The target is a bacterial BrnT family toxin.

Target sequence: MNFEWDINKNISNQQKHGITFEEAQSIFDDLSAIIFEDNRFAYGEYRCIIIGQIYLETIQKYILGVVVYTERADTIRIISARKASKQERRLYE

Starting minibinder sequence: MSRELDDGSRIILEPFEESERTIRVVVILEPPAGSSSSGSGSRIFGTLYVNAKRVDELLDKMFDFAADLVKNQ

The predicted pose of the binder on its target:
Amino acid sequence: MNFEWDINKNISNQQKHGITFEEAQSIFDDLSAIIFEDNRFAYGEYRCIIIGQIYLETIQKYILGVVVYTERADTIRIISARKASKQERRLYE
Amino acid sequence: MSRELDDGSRIILEPFEESERTIRVVVILEPPAGSSSSGSGSRIFGTLYVNAKRVDELLDKMFDFAADLVKNQ
């Protein structure tokens, strides 16, 4: 499984949410994660949301987070990562 | 399964077996009766992939999640 992202989006995500996309990759190891596939976009483009645990290196702990991504062949493109909302947490738990 | 929202629209959840451990739940949004301004009527809003053994427990939570997404679209 390969990961990619826009470098500038990774920087802004860290500044805004305190989560790097390197850290966000760990959500894809969560076997209990819930995935929502957004089907509102036209042919050839869609986004997915994964709700699950992200390991944060700086505090050496898991948090419940949400990663927005797309998948192209064998590559996952990470678009954003943040803490889960109340409704997302209720769905996971 | 379905739930009516405050504006009269309806969320429909249609579960399908995806694998032994995963249920694929298609989320459909049906507009309020008599409303035609949305264009195409009922539409697929998205798809949830959840643990098959917890589908009943998650039912209300999936409706709540979808309702929040509709409210924020």

All structures and binding effects described here are computed, and none has been measured.

## Trial 1: positions 47 and 49

When binder threonine 47 goes to histidine and tyrosine 49 to lysine, binding is predicted to weaken. Both sit on strand 4 and keep their backbone hydrogen bonds to target Glu37 and Ile35, respectively. His47 loses threonine's hydrogen bonds to target Asn39, while Lys49 trades tyrosine's packing and hydrogen bond with Glu37 for a salt bridge. The new charge pair apparently cannot cover the losses. The starting design remains the template, the best design so far.

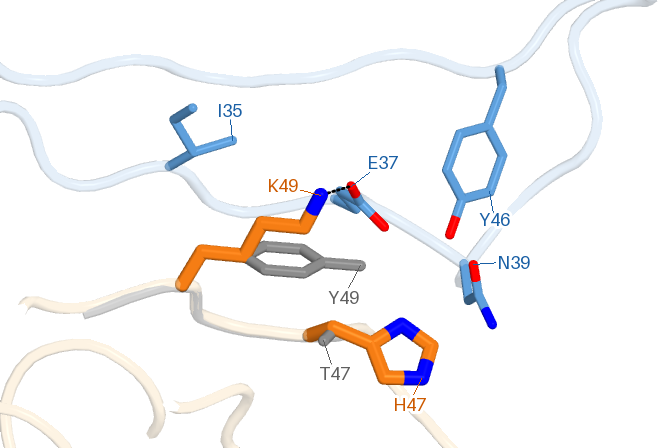
Threonine 47 to histidine and tyrosine 49 to lysine, with old side chains gray, new ones orange, and target Ile35, Glu37, Asn39 and Tyr46 blue. In every panel, a dashed line is a polar contact in that particular model; the description keeps to bonds found in a majority of the models.

## Trial 2: positions 48 and 57

Bearing leucine 48 to alanine and glutamate 57 to phenylalanine, the binder is expected to bind far less strongly. No reliable complex emerges. In the template, Leu48 rests against target Phe36, while Glu57 on the helix only grazes target Glu93. Alanine may leave a hydrophobic gap, but the two effects cannot be separated.

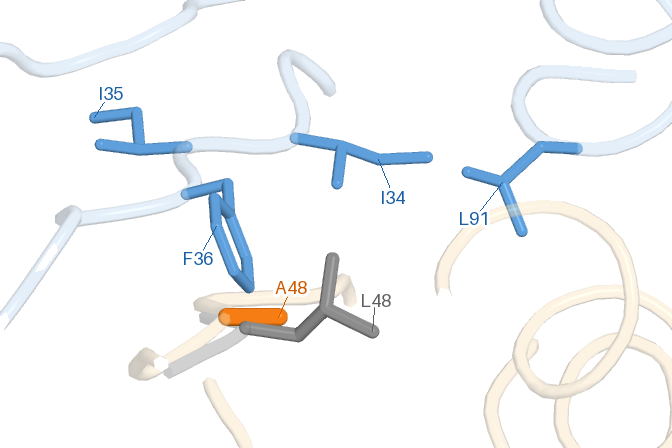
Leucine 48 to alanine, near target Ile34, Phe36 and Leu91.

## Trial 3: positions 45 and 49

After phenylalanine 45 to tryptophan and tyrosine 49 to valine, modelled binding hardly moves. Trp45 stays against target Arg40 and adds a backbone hydrogen bond to Asn39, but leaves Phe36. Val49 keeps its hold on target Ile35 and releases Glu37, which pairs with binder Arg24. Gains and losses may cancel, and the template stays.

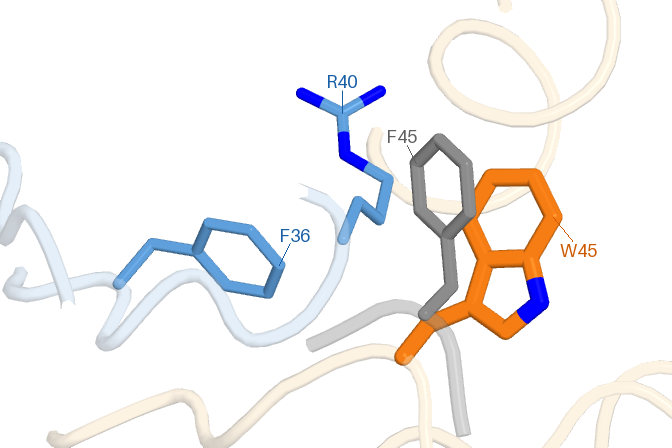
Phenylalanine 45 to tryptophan, beside target Phe36 and Arg40.

## Trial 4: position 48

The leucine 48 to proline variant is predicted to be a far weaker binder than the template. It cannot be placed on the target with confidence. Proline lacks an amide hydrogen and restricts the backbone, so it probably distorts the pairing strand as well as removing leucine's contact with target Phe36.

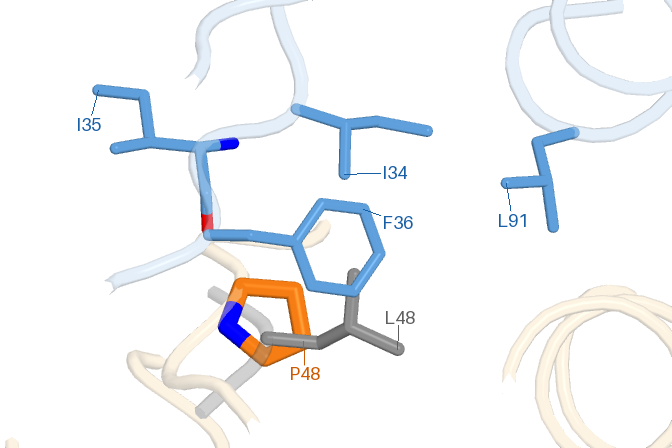
Leucine 48 to proline, near target Ile34, Ile35, Phe36 and Leu91.

## Trial 5: positions 45 and 62

Carrying phenylalanine 45 to tyrosine and methionine 62 to tryptophan, the computed complex appears far less stable. Its geometry is uncertain. In the template, Phe45 lies against target Phe36 and Arg40, and the helix's Met62 against target Leu91. The added hydroxyl, the bulky indole or both may fit poorly.

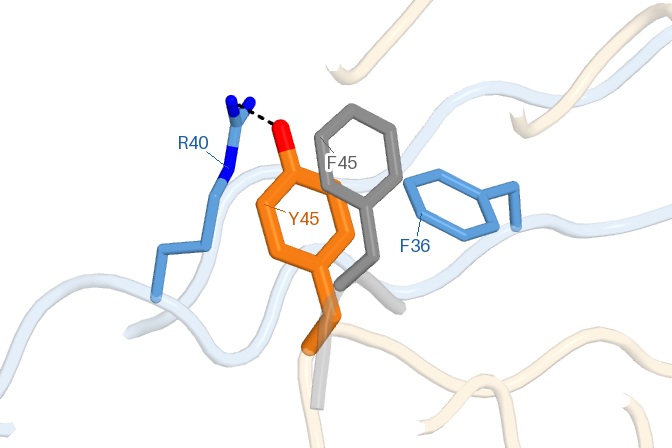
Phenylalanine 45 to tyrosine, beside target Phe36 and Arg40.

## Trial 6: positions 49 and 64

When tyrosine 49 and aspartate 64 both go to asparagine, binding is expected to weaken. Asn49 keeps the backbone bond to target Ile35 but loses the ring's contacts with Ile35 and Glu37. Neutral Asn64 gives up the salt bridge to target Arg90. Backbone pairing may need side-chain packing alongside it, though either mutation could be responsible.

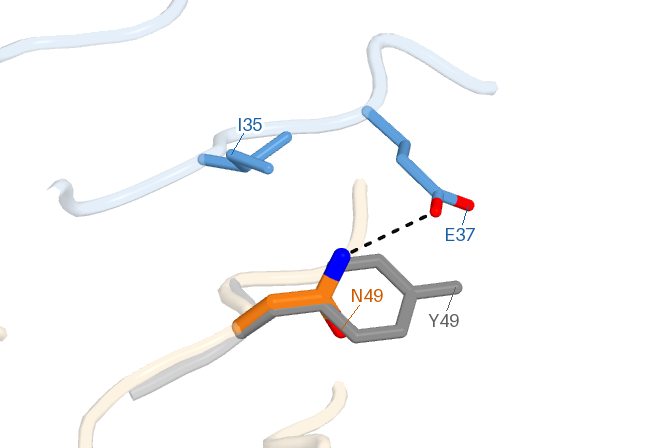
Tyrosine 49 to asparagine, beside target Ile35 and Glu37.

## Trial 7: position 68

Bearing aspartate 68 to phenylalanine, the binder is predicted to bind more strongly. Both side chains meet target Gln87 from the helix, but the ring plausibly covers more surface without the cost of burying a charge. The gain comes even though binder Asp64 loses its salt bridge to target Arg90 and binder Phe65 leaves target Glu88. This variant becomes the template.

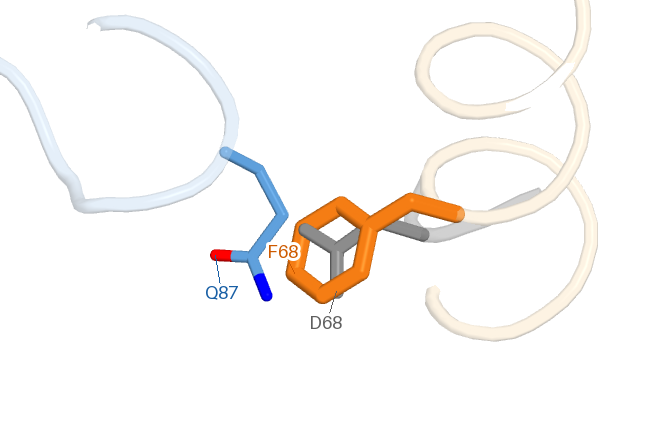
Aspartate 68 to phenylalanine, beside target Gln87.

## Trial 8: position 58

After leucine 58 to phenylalanine, modelled binding falls sharply. Leu58, on the helix, only brushes target Ile34 and Leu91, and the ring is similarly loose against target Leu91 and Tyr92. These contacts do not explain the drop.

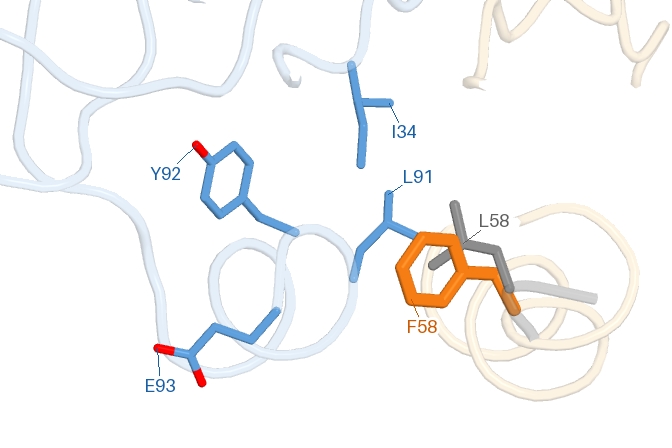
Leucine 58 to phenylalanine, near target Ile34, Leu91, Tyr92 and Glu93.

## Trial 9: position 57

The glutamate 57 to arginine variant is predicted to bind about as well as the template. Glutamate skims target Glu93, and arginine finds no lasting partner on the target, so charge here seems to matter little. The mutation is not kept.

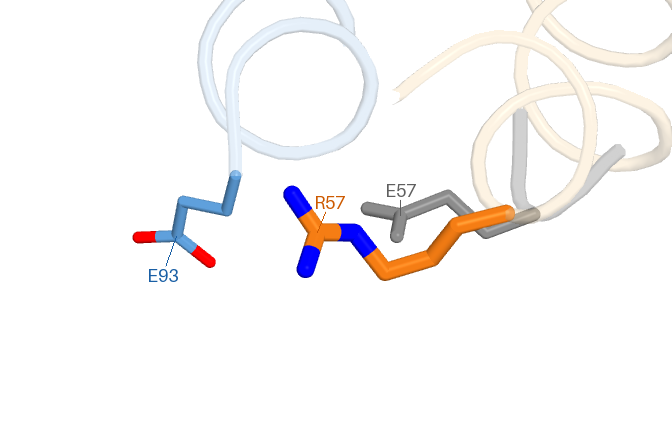
Glutamate 57 to arginine, near target Glu93.

## Trial 10: positions 47 and 68

Carrying threonine 47 to isoleucine and phenylalanine 68 to aspartate, the modelled complex appears less stable. Ile47 keeps the backbone bond to target Glu37 and exchanges the hydrogen bonds to target Asn39 for packing against Glu37. Asp68 loses touch with target Gln87. Undoing trial 7 could account for the decline, leaving isoleucine's own effect unresolved.

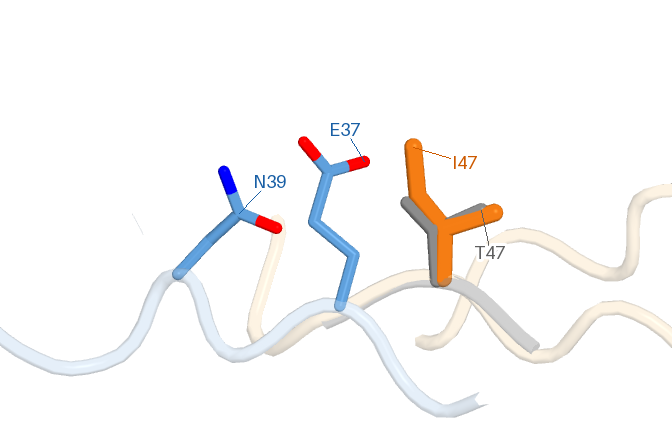
Threonine 47 to isoleucine, beside target Glu37 and Asn39.

## Trial 11: positions 47 and 61

When threonine 47 and lysine 61 both go to glutamate, binding is predicted to weaken greatly. Glu47 loses the bonds to target Asn39 and puts a negative charge beside target Glu37. Glu61, on the helix, lies against target Arg90 and Leu91 but cannot donate lysine's hydrogen bonds to the backbone of Arg90 and Glu93. Repulsion and lost bonds may both contribute.

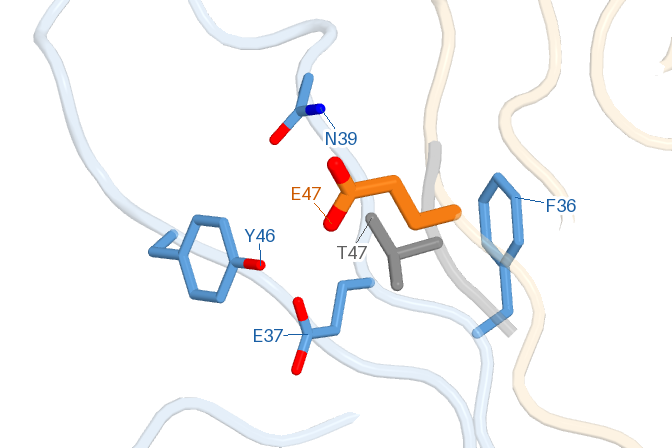
Threonine 47 to glutamate, near target Phe36, Glu37, Asn39 and Tyr46.

## Trial 12: position 69

Bearing leucine 69 to valine, the binder is expected to bind less strongly. Leucine reaches from the helix to target Phe36, whereas valine merely grazes target Arg40. The shorter side chain probably leaves the aromatic ring less well covered.

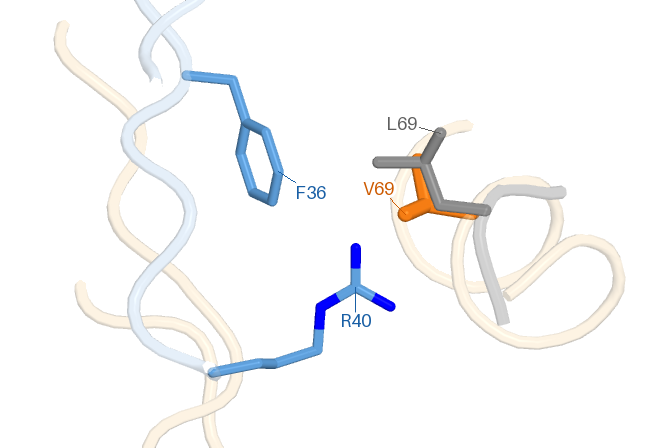
Leucine 69 to valine, near target Phe36 and Arg40.

## Trial 13: positions 45 and 68

After phenylalanine 45 to glutamate and phenylalanine 68 to serine, computed binding drops steeply. Glu45 keeps the template's backbone bond to target Asn39 but loses the packing against Phe36 and Arg40, and forms no salt bridge with that arginine. Ser68 scarcely reaches target Gln87. Removing both rings likely sacrifices too much buried surface.

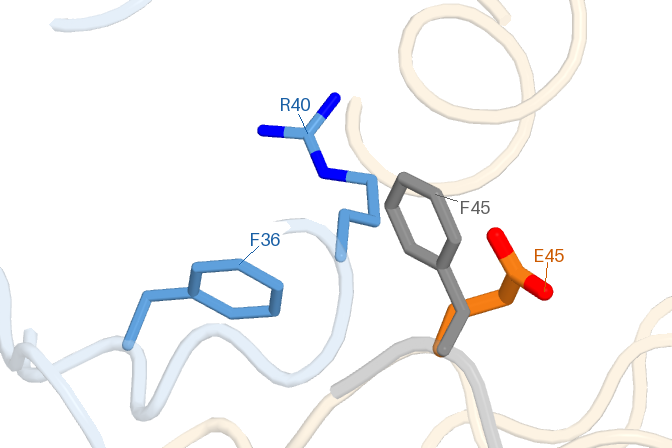
Phenylalanine 45 to glutamate, beside target Phe36 and Arg40.

## Trial 14: positions 48 and 65

The variant with leucine 48 to methionine and phenylalanine 65 to valine is predicted to be a much weaker binder. No dependable binding mode is found. In the template, both residues contact target Phe36, and Phe65 also reaches target Ile51 and Leu91. Valine is probably too short to span this patch, though methionine may share the blame.

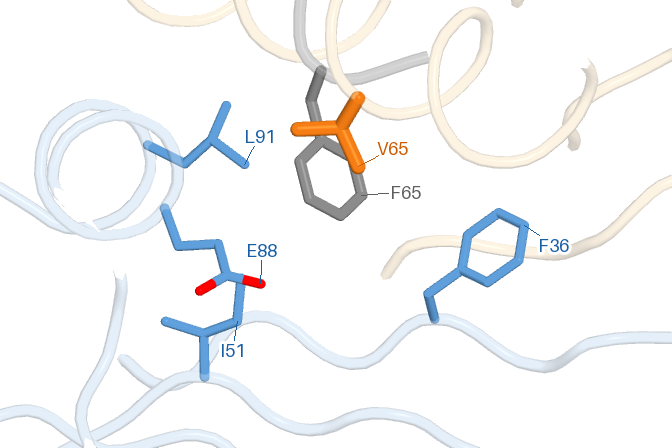
Phenylalanine 65 to valine, near target Phe36, Ile51, Glu88 and Leu91.

## Trial 15: positions 47 and 48

Carrying threonine 47 to isoleucine and leucine 48 to phenylalanine, the computed complex appears more stable. Ile47 again keeps its backbone bond and packs against target Glu37 instead of bonding to Asn39. Phe48 takes over leucine's contact with target Phe36, and binder Phe65 regains target Glu88. Fuller nonpolar packing along the strand may explain the gain, but neither mutation is tested alone. Both enter the template.

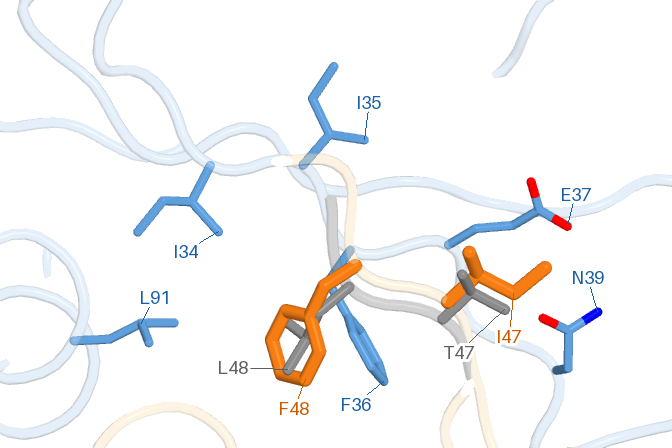
Threonine 47 to isoleucine and leucine 48 to phenylalanine, near target Ile34, Phe36, Glu37, Asn39 and Leu91.

## Trial 16: position 40

When binder serine 40 goes to lysine, binding is expected to stay about the same. Neither side chain engages the target consistently from this loop. Binder Phe48 picks up target Ile34 without evident benefit, and the template is unchanged.

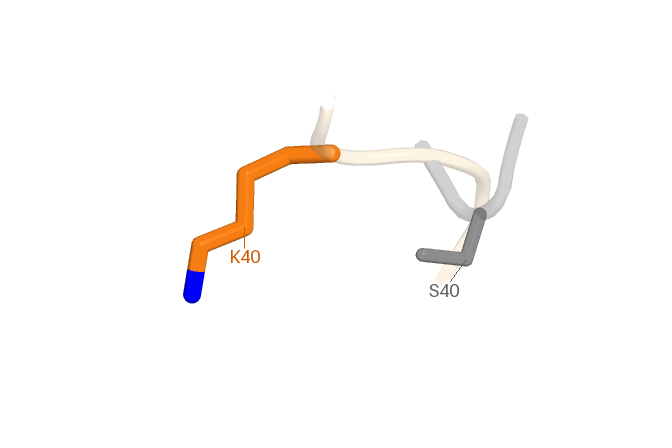
Serine 40 to lysine, with the old binder laid onto the new pose and no target residue near enough to draw.

## Trial 17: positions 48 and 69

Bearing phenylalanine 48 to methionine and leucine 69 to valine, the binder is predicted to bind far less strongly. Met48 keeps target Phe36 and adds Leu91, but Val69 again falls short of Phe36. Binder Tyr49 also loses its hydrogen bond to target Glu37. Valine alone costs less on an earlier template, suggesting that flexible methionine is a poor substitute for the ring.

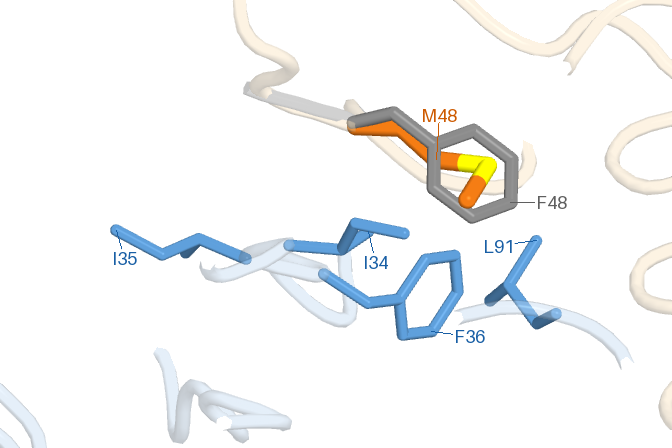
Phenylalanine 48 to methionine, near target Ile34, Phe36 and Leu91.

## Final design

The best design comes from trial 15 and is predicted to bind far better than the start. It carries threonine 47 to isoleucine, leucine 48 to phenylalanine and aspartate 68 to phenylalanine.

Final sequence: MSRELDDGSRIILEPFEESERTIRVVVILEPPAGSSSSGSGSRIFGIFYVNAKRVDELLDKMFDFAAFLVKNQ

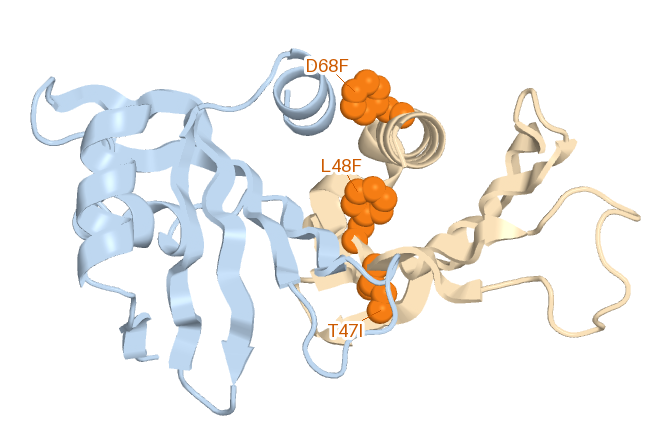
The final complex, with the target pale blue, the binder pale orange, and side chains that differ from the start as orange spheres.

## What the target wants

The predictions favor a binder strand whose positions 45, 47 and 49 pair through the backbone with target Asn39, Glu37 and Ile35. Its preferred side chains are a ring at 45, isoleucine at 47 together with phenylalanine at 48, and a residue at 49, such as tyrosine, that covers target Ile35.

On the binder helix, they favor Leu58 near target Ile34, Phe65 against Leu91, Phe68 against Gln87 and Leu69 against Phe36, with binder Lys61 donating a hydrogen bond to the target backbone. Binder positions 40 and 57 appear tolerant, and the salt bridge from binder Asp64 seems dispensable.

The predictions argue against proline at 48, phenylalanine at 58, aspartate at 68 and valine at 69. Paired mutations also caution against acidic residues at 45, 47 and 61, alanine or methionine at 48, tryptophan at 62 and valine at 65. Overall, they favor intact strand pairing with large hydrophobic side chains gathered around target Phe36.